# Mutating a minibinder against a Beggiatoa LprI-like protein

Target sequence: MHLRTLFLYSLPFLFYTVTAVSAEGTPKVDCNDPQSTYEINYCAEKAYQSADAALNRAYKNLMNSGLSAEEQALLKTAQRTWIKFRDEHCEYAVYGARGGTGFSGFLNACLQDMTEERIRSLEKSYLE

Starting binder, 64 residues: MSKDYIIDRFLKNFPPEKQKQMYKVLKEVEEKGEFTEEDLRRASEILGDPDLAYSILKRYLKNR

The two are predicted to dock like this:
Amino acid sequence: MHLRTLFLYSLPFLFYTVTAVSAEGTPKVDCNDPQSTYEINYCAEKAYQSADAALNRAYKNLMNSGLSAEEQALLKTAQRTWIKFRDEHCEYAVYGARGGTGFSGFLNACLQDMTEERIRSLEKSYLE
Amino acid sequence: MSKDYIIDRFLKNFPPEKQKQMYKVLKEVEEKGEFTEEDLRRASEILGDPDLAYSILKRYLKNR
């Protein structure tokens, strides 16, 4: 009968601590091959986040394009109003998916589509 | 492709084979003007989620 056997049994508490705190065990999602509705929703969110970042860059490029202070104020107000419209429209447009497993995916799909269209609108030349 | 940009954007997150299979179901459901338990079963197998399949089929017919 070995004293070391009893010592090894007492280590399960330490083993629980290590496994419980690690976020590193979360699988990386491959958006080329999502495996579940969770991964589908995750990929939809990432796609929207990418489009939103591109919108922010397009907006900053316009603000830095030599606009007057009055032109900047008008663009800022227009963009704030449009962001509110986008968010409210998409909540309405996907309302029927509320409470379902795909709700986040539908919402982010709507947000991405509207955001990509807005980028094109902002980059459209009004001077010929 | 479908008549619903939100469904189209959402389905882009699936592998291409599942996209193709799902659009076949959506076309058939549109032509019938309704979906049956068999249509729901087919969509559920394609998407791997019966709740998601119901949401897509219900939305697609509502917005036609």

The target is a lysozyme inhibitor LprI-like N-terminal domain-containing protein from Beggiatoa, or possibly one domain of it. The site combines nonpolar surface at target Ile40, Val94 and Phe106, hydroxyl groups at target Thr37 and Thr101, and an acidic patch around target Asp113.

All structures and outcomes here are computed predictions, so experiments might show different effects. Each mutant is built on and compared with the working design, the best so far. Target residues are identified as such; all others belong to the binder.

## p.Phe14Leu + p.Asp49Glu + p.Arg59Gln

Problem: In the loops, Phe14 touches target Ile40, and Asp49 hydrogen-bonds to target Thr37 and Thr101. In helix 4, Arg59 hydrogen-bonds to the backbone of target Ala93. Is this mutant a stronger or weaker candidate?

Solution: Far weaker, by prediction, with no reliable placement on the target. Altered side-chain reach may disrupt the hydrogen bonds, but no single mutation can be blamed. The starting design stays.

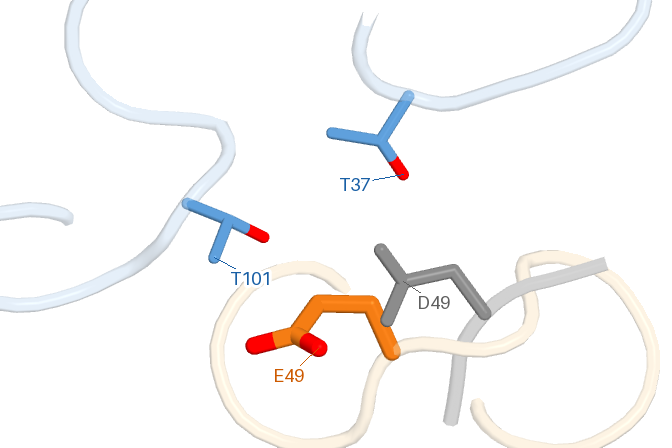
p.Asp49Glu near target Thr37 and Thr101, with the old side chain gray, the new one orange and target residues blue. Each close-up shows one of several predicted models, with close polar atoms joined by dashes; the discussion ignores those that don't recur across predictions.

## p.Asn13Leu + p.Arg59Trp

Problem: Asn13 in helix 1 rests against target Ile40 and Ala44, while Arg59 bonds to target Ala93. Do nonpolar replacements help or harm?

Solution: They harm predicted binding and are dropped. Leu13 meets target Cys43 and Ala44, and Trp59 meets target Val94 and Phe106. The added packing apparently cannot repay the loss of the arginine's hydrogen bond and of those from Asp51 to target Thr101.

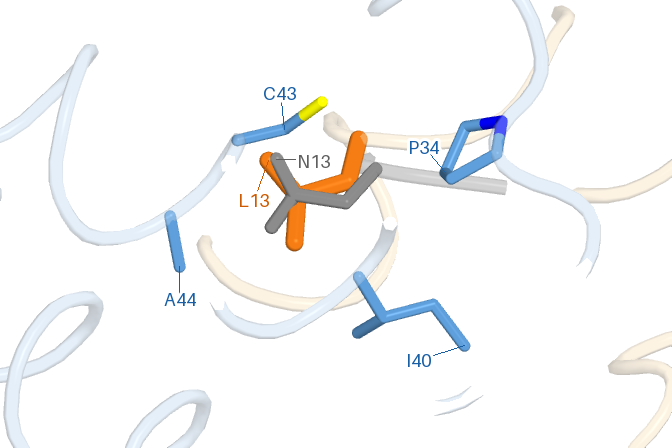
p.Asn13Leu near target Ile40, Cys43 and Ala44.

## p.Ile7Val + p.Phe14Glu + p.Leu52Trp

Problem: Ile7 grazes target Phe106, Phe14 leans on target Ile40, and Leu52 in helix 4 skims target Thr37, Thr101, Gly102 and Phe106. Do these mutations favor or disfavor binding?

Solution: They strongly disfavor modelled binding, yield no dependable complex and are discarded. A charge beside nonpolar surface, or crowding by tryptophan, could be responsible.

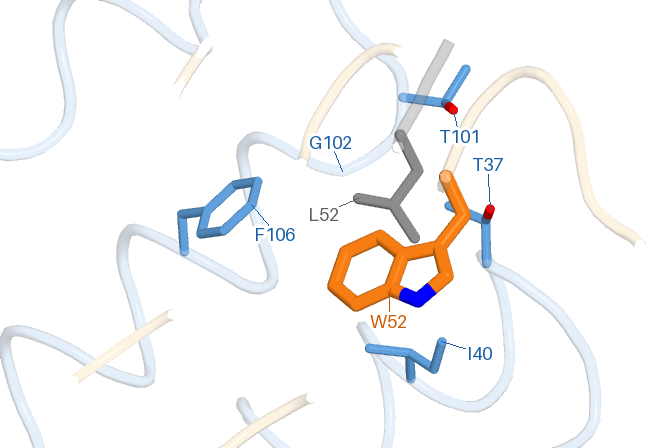
p.Leu52Trp near target Thr37, Thr101 and Phe106.

## p.Tyr5Pro + p.Ser55Gln

Problem: Tyr5 in helix 1 hardly reaches target Asp113, and Ser55 in helix 4 only brushes target Phe106. Does changing both give a stronger or weaker candidate?

Solution: Stronger, the prediction suggests, and this becomes the working design. Pro5 remains peripheral, whereas Gln55 lies against target Phe106. Glutamine's longer reach may explain the gain, although proline could also matter by shaping the start of its helix.

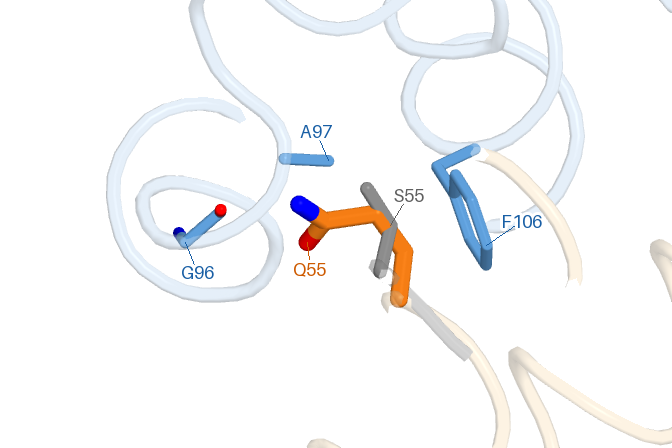
p.Ser55Gln near target Gly96, Ala97 and Phe106.

## p.Asn13Phe + p.Phe35Tyr

Problem: Asn13 touches target Ile40 and Ala44, while Phe35 makes no lasting contact. Does this pair help or harm?

Solution: Neither, really: predicted binding is about the same, and the pair is left behind. Phe13 keeps asparagine's partners and adds target Pro34 and Cys43, helix 1 gains packing elsewhere, and Tyr35 stays out of contact. The contacts do not explain why no benefit follows.

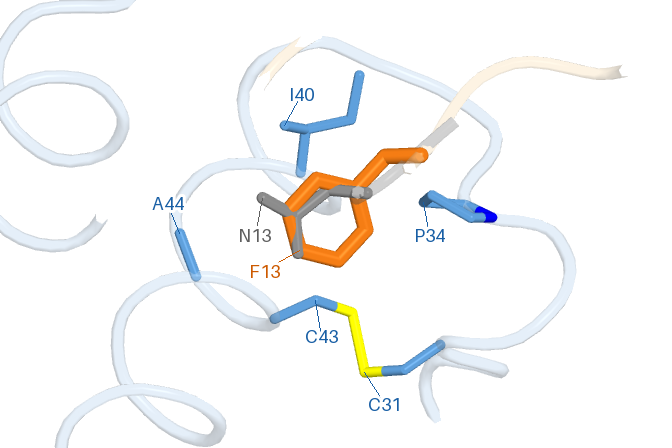
p.Asn13Phe near target Pro34, Ile40, Cys43 and Ala44.

## p.Arg9Thr

Problem: Arg9 in helix 1 lies along target Ala109 and Gln112 and forms salt bridges with target Asp113 and Glu116. Does threonine favor or disfavor binding?

Solution: It disfavors computed binding, so the working design stands. Thr9 touches target Ala109, Gln112 and Asp113 but cannot form salt bridges. Phe10 loses target Phe106, and Asn13 loses its packing. These losses seem to outweigh new contacts with target Asp33 and Pro34, including a salt bridge from Lys18.

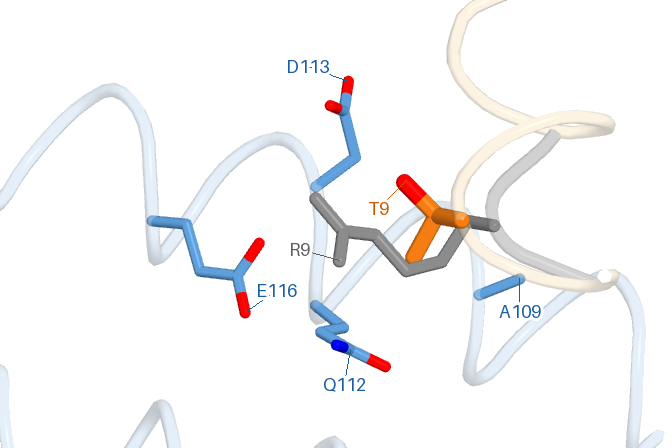
p.Arg9Thr near target Ala109, Gln112, Asp113 and Glu116.

## p.Glu30Asp

Problem: Glu30 in helix 2 has no regular partner on the target. Is a mutant with the shorter acid stronger or weaker?

Solution: Neither; it is predicted to be equivalent and is not kept. Asp30 preserves the charge and is also away from the interface, which probably explains the indifference.

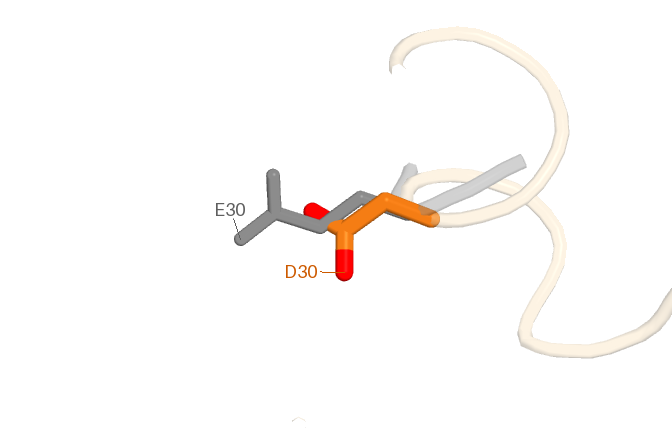
p.Glu30Asp, with no target residue close enough to draw.

## p.Ile7Leu

Problem: Ile7 in helix 1 makes no consistent target contact in the working design. Does its isomer help or harm?

Solution: It helps predicted binding and joins the working design. Leu7 reaches target Phe106, and Pro15 picks up target Pro34. Moving the branch one carbon farther from the backbone probably lets the side chain meet the aromatic ring, and leucine generally suits helices well.

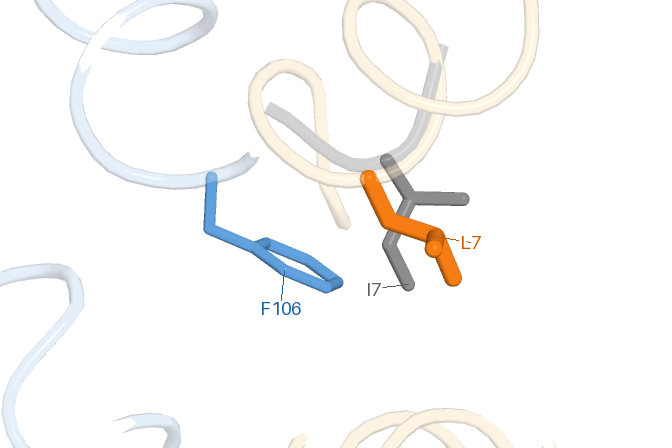
p.Ile7Leu near target Phe106.

## p.Phe10Leu + p.Asn13Asp + p.Asp51Glu

Problem: Phe10 in helix 1 sits among target Ile40, Gly105 and Phe106. Asn13 touches target Ile40 and Ala44, and Asp51 in helix 4 hydrogen-bonds to the backbone of target Thr101. Is binding favored or disfavored?

Solution: Heavily disfavored in the prediction, which finds no convincing bound arrangement. The rejected mutant removes a central ring, puts charge by nonpolar surface and lengthens a bonding side chain; any of these might hurt.

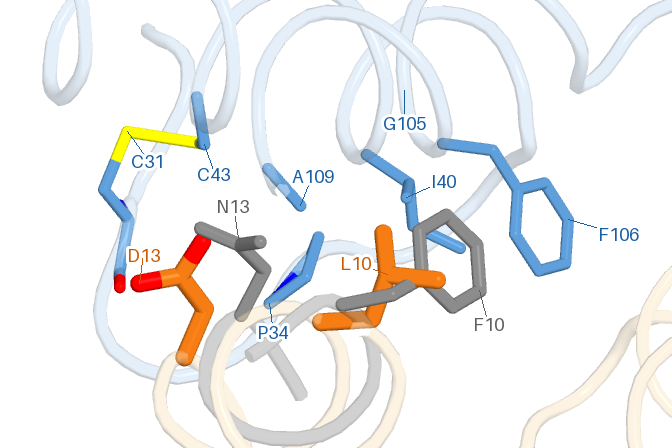
p.Phe10Leu + p.Asn13Asp near target Ile40, Cys43, Gly105 and Phe106.

## p.Ile6Met + p.Leu7Pro + p.Arg59Glu

Problem: Ile6 in helix 1 nestles against target Val94 and Cys110. Leu7 and Arg59 both touch target Phe106, and Arg59 still bonds to target Ala93. Is the mutant stronger or weaker?

Solution: Much weaker, as modelled, and it is dropped. Met6 contacts target Val94 and Phe106, but Pro7 and Glu59 scarcely reach that ring. Proline may distort the helix, and glutamate cannot donate arginine's hydrogen bond.

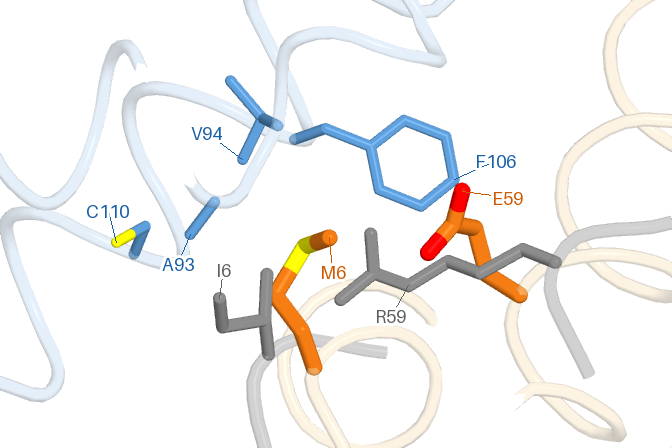
p.Ile6Met + p.Arg59Glu near target Ala93, Val94, Phe106 and Cys110.

## p.Gln55Glu + p.Ile56Arg

Problem: Gln55 now only skims target Gly96 and Ala97, while its helix 4 neighbor Ile56 presses on target Phe106. Do charged replacements help or harm?

Solution: They harm predicted binding severely and are not kept. No trustworthy complex emerges. Forcing a charge into the nonpolar packing around target Phe106 is a plausible cause, though the two mutations are not separated.

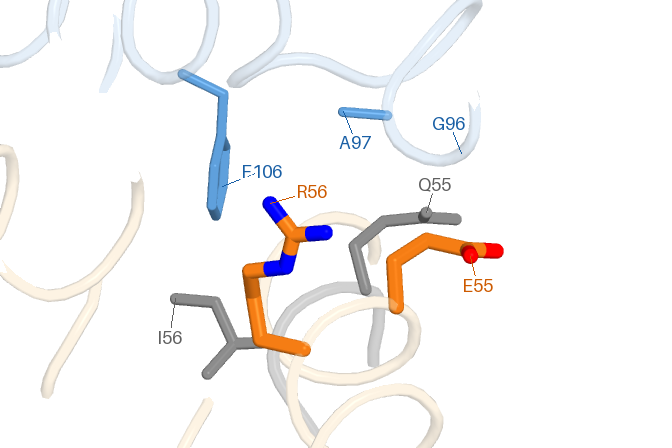
p.Gln55Glu + p.Ile56Arg, laid onto the earlier design's pose, near target Gly96, Ala97 and Phe106.

## p.Lys58Glu

Problem: Lys58 in helix 4 has no persistent target contact. Does reversing its charge favor or disfavor binding?

Solution: It does neither in the prediction, and lysine stays. Glu58 likewise finds no partner, which suggests that this charge matters little despite sitting next to Arg59.

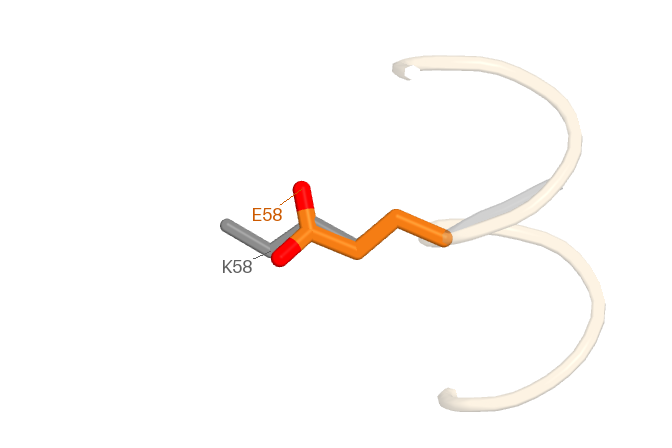
p.Lys58Glu, with no target residue close enough to draw.

## p.Asp8Asn + p.Arg9Thr + p.Asn13Phe

Problem: Asp8 in helix 1 has no stable contact, Arg9 forms salt bridges with target Asp113 and Glu116, and Asn13 touches target Ile40 and Ala44. Is this combination a stronger or weaker candidate?

Solution: Stronger, by prediction, and all three mutations enter the working design. Thr9 touches target Ala109 and hydrogen-bonds to target Asp113. Phe13 spreads over target Ile40, Cys43, Ala44 and Ala47, while Asn8 stays out of contact.

The hydrogen bond and broader nonpolar coverage may offset the lost salt bridges, and removing Asp8 balances the loss of arginine's charge. Yet p.Arg9Thr alone fares worse above, and the earlier mutant with p.Asn13Phe is neutral. Both lack Leu7, so the gain may depend on the combination or its background.

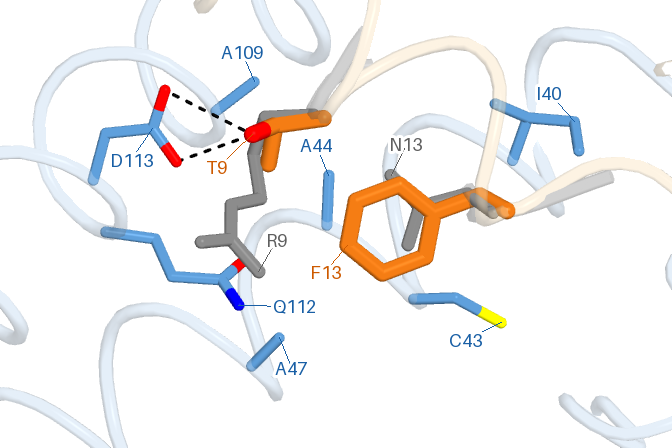
p.Asn13Phe + p.Arg9Thr near target Ile40, Cys43, Ala47, Ala109 and Asp113.

## p.Ile6Leu + p.Leu7Trp

Problem: Ile6 contacts target Val94 and Cys110, and Leu7 contacts target Phe106. Do these other hydrophobic shapes help or harm?

Solution: They greatly harm modelled binding and are discarded. Leu6 adds target Phe106 and Ala109, but Trp7 only grazes target Phe106, Ile56 loses that ring, and Asp51 loses its packing against target Thr101. Tryptophan's bulk may push helix 4 out of position.

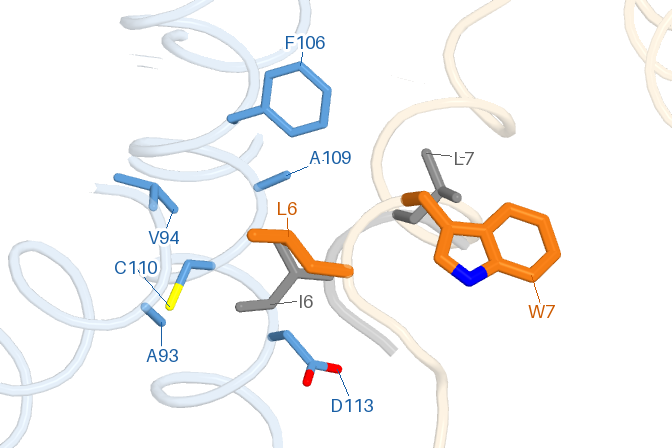
p.Ile6Leu + p.Leu7Trp near target Val94, Phe106, Ala109 and Cys110.

## p.Leu7Ile + p.Phe14Met + p.Arg59Lys

Problem: Leu7 meets target Phe106, Phe14 meets target Ile40, and Arg59 bonds to target Ala93. Do these fairly conservative mutations favor or disfavor binding?

Solution: They sharply disfavor predicted binding and are dropped. Ile7 and Met14 hardly reach their partners, and Phe13 loses target Ile40. Lys59 and Leu52 touch target Phe106, but the backbone hydrogen bond is gone. Several small losses of fit probably add up.

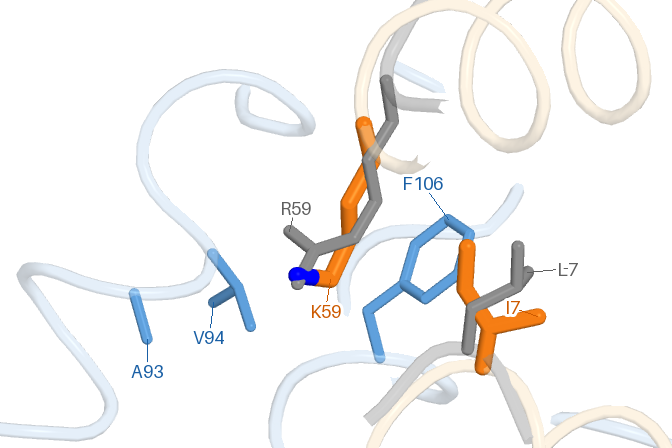
p.Arg59Lys + p.Leu7Ile near target Ala93, Val94 and Phe106.

## p.Ile6Pro

Problem: Ile6, directly after Pro5, rests on target Val94 and Cys110. Does a second proline make a stronger or weaker candidate?

Solution: Far weaker, as computed, so Ile6 stays. Pro6 keeps the same partners, and Asp51 loses its packing against target Thr101. Contacts alone hardly explain so large a drop; consecutive prolines may strain helix 1.

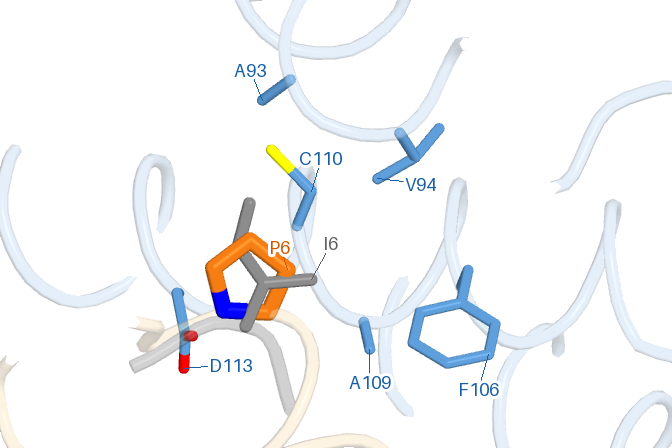
p.Ile6Pro near target Val94 and Cys110.

## p.Ile6Lys

Problem: Ile6 covers target Val94 and Cys110. Does a long, positively charged side chain help or harm?

Solution: It badly harms predicted binding and is rejected. The binder has no credible placement, probably because lysine's charge would have to shed water against a nonpolar patch.

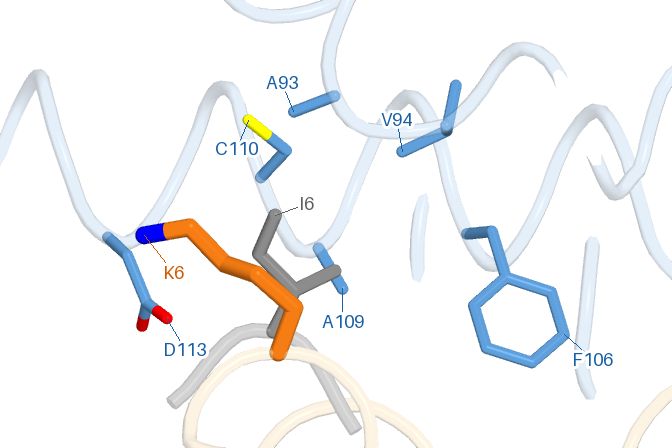
p.Ile6Lys near target Val94, Cys110 and Asp113.

## p.Leu7Ala + p.Arg59Met

Problem: Leu7 and Arg59 both contact target Phe106, and Arg59 also bonds to target Ala93. Does this pair favor or disfavor binding?

Solution: It strongly disfavors computed binding and is not kept. Ala7 scarcely reaches the ring. Met59 lies across target Val94, Gly96, Ala97 and Phe106, and Leu52 gains target Thr37, but these contacts apparently cannot replace leucine's packing and arginine's hydrogen bond.

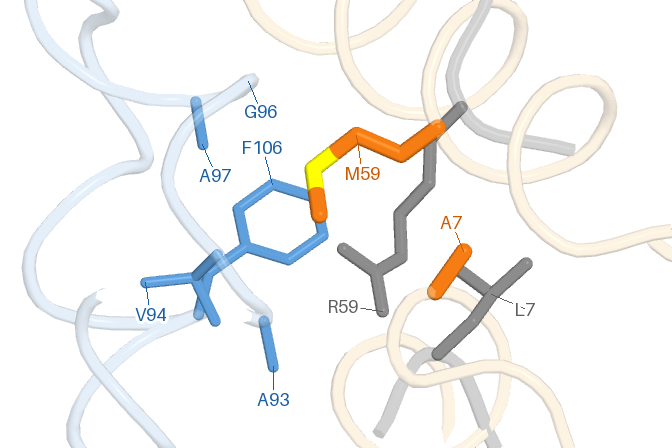
p.Arg59Met + p.Leu7Ala near target Val94, Gly96, Ala97 and Phe106.

## p.Asp49Ser + p.Arg59Tyr

Problem: Asp49 hydrogen-bonds to target Thr37 and Thr101, and Arg59 to target Ala93. Is a mutant with hydroxyl side chains here stronger or weaker?

Solution: Much weaker, by prediction, and it is discarded. Ser49 bonds only to target Thr37, and Tyr59 keeps only target Phe106. Despite some new packing elsewhere, Leu7 loses target Phe106, Phe13 loses target Ile40, and Asp51 loses its bond to the backbone of target Thr101. The thinned hydrogen-bond network may let the binder shift.

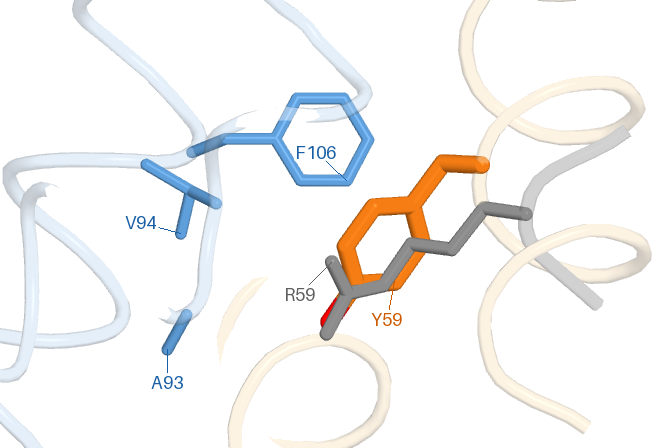
p.Arg59Tyr near target Ala93, Val94 and Phe106.

## p.Tyr5Pro + p.Ile7Leu + p.Asp8Asn + p.Arg9Thr + p.Asn13Phe + p.Ser55Gln

The best design overall carries these six mutations. It is predicted to be a far better candidate than the start, and its interface is modelled with confidence.

Final sequence: MSKDPILNTFLKFFPPEKQKQMYKVLKEVEEKGEFTEEDLRRASEILGDPDLAYQILKRYLKNR

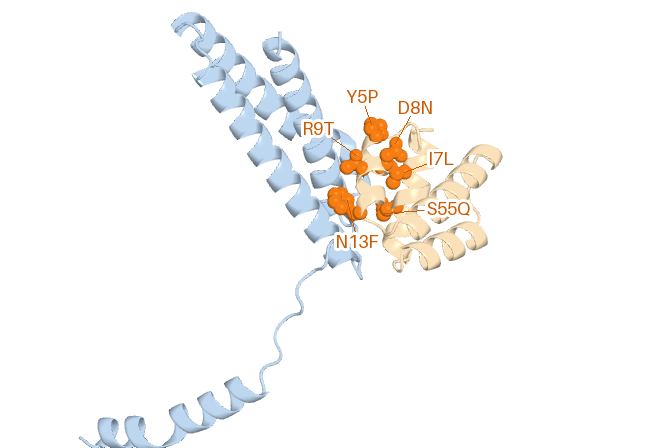
The whole final complex, with the target pale blue, the binder pale orange and side chains that differ from the start as orange spheres.

## What this target wants from a binder

The predictions favor closely fitted nonpolar side chains around target Phe106, supplied by Leu7, Phe10 and Ile56. Leucine at position 7 is the only gain isolated by a single mutation. They also favor isoleucine at position 6 against target Val94 and Cys110, and aromatic rings at positions 10, 13 and 14 around target Ile40.

The favored polar contacts run from Asp49 to target Thr37 and Thr101, from Asp51 to target Thr101, and from Arg59 to the backbone of target Ala93. Every mutant replacing Arg59 fares worse, though each carries other mutations too. Thr9, bonding to target Asp113, is favored in the company of Leu7, Asn8 and Phe13, but not alone.

Positions 30 and 58 tolerate the changes tried. The predictions argue against proline or lysine at position 6 and, less directly, against charges on the nonpolar patches, much larger or smaller residues at position 7, and trading hydrogen bonds for extra packing.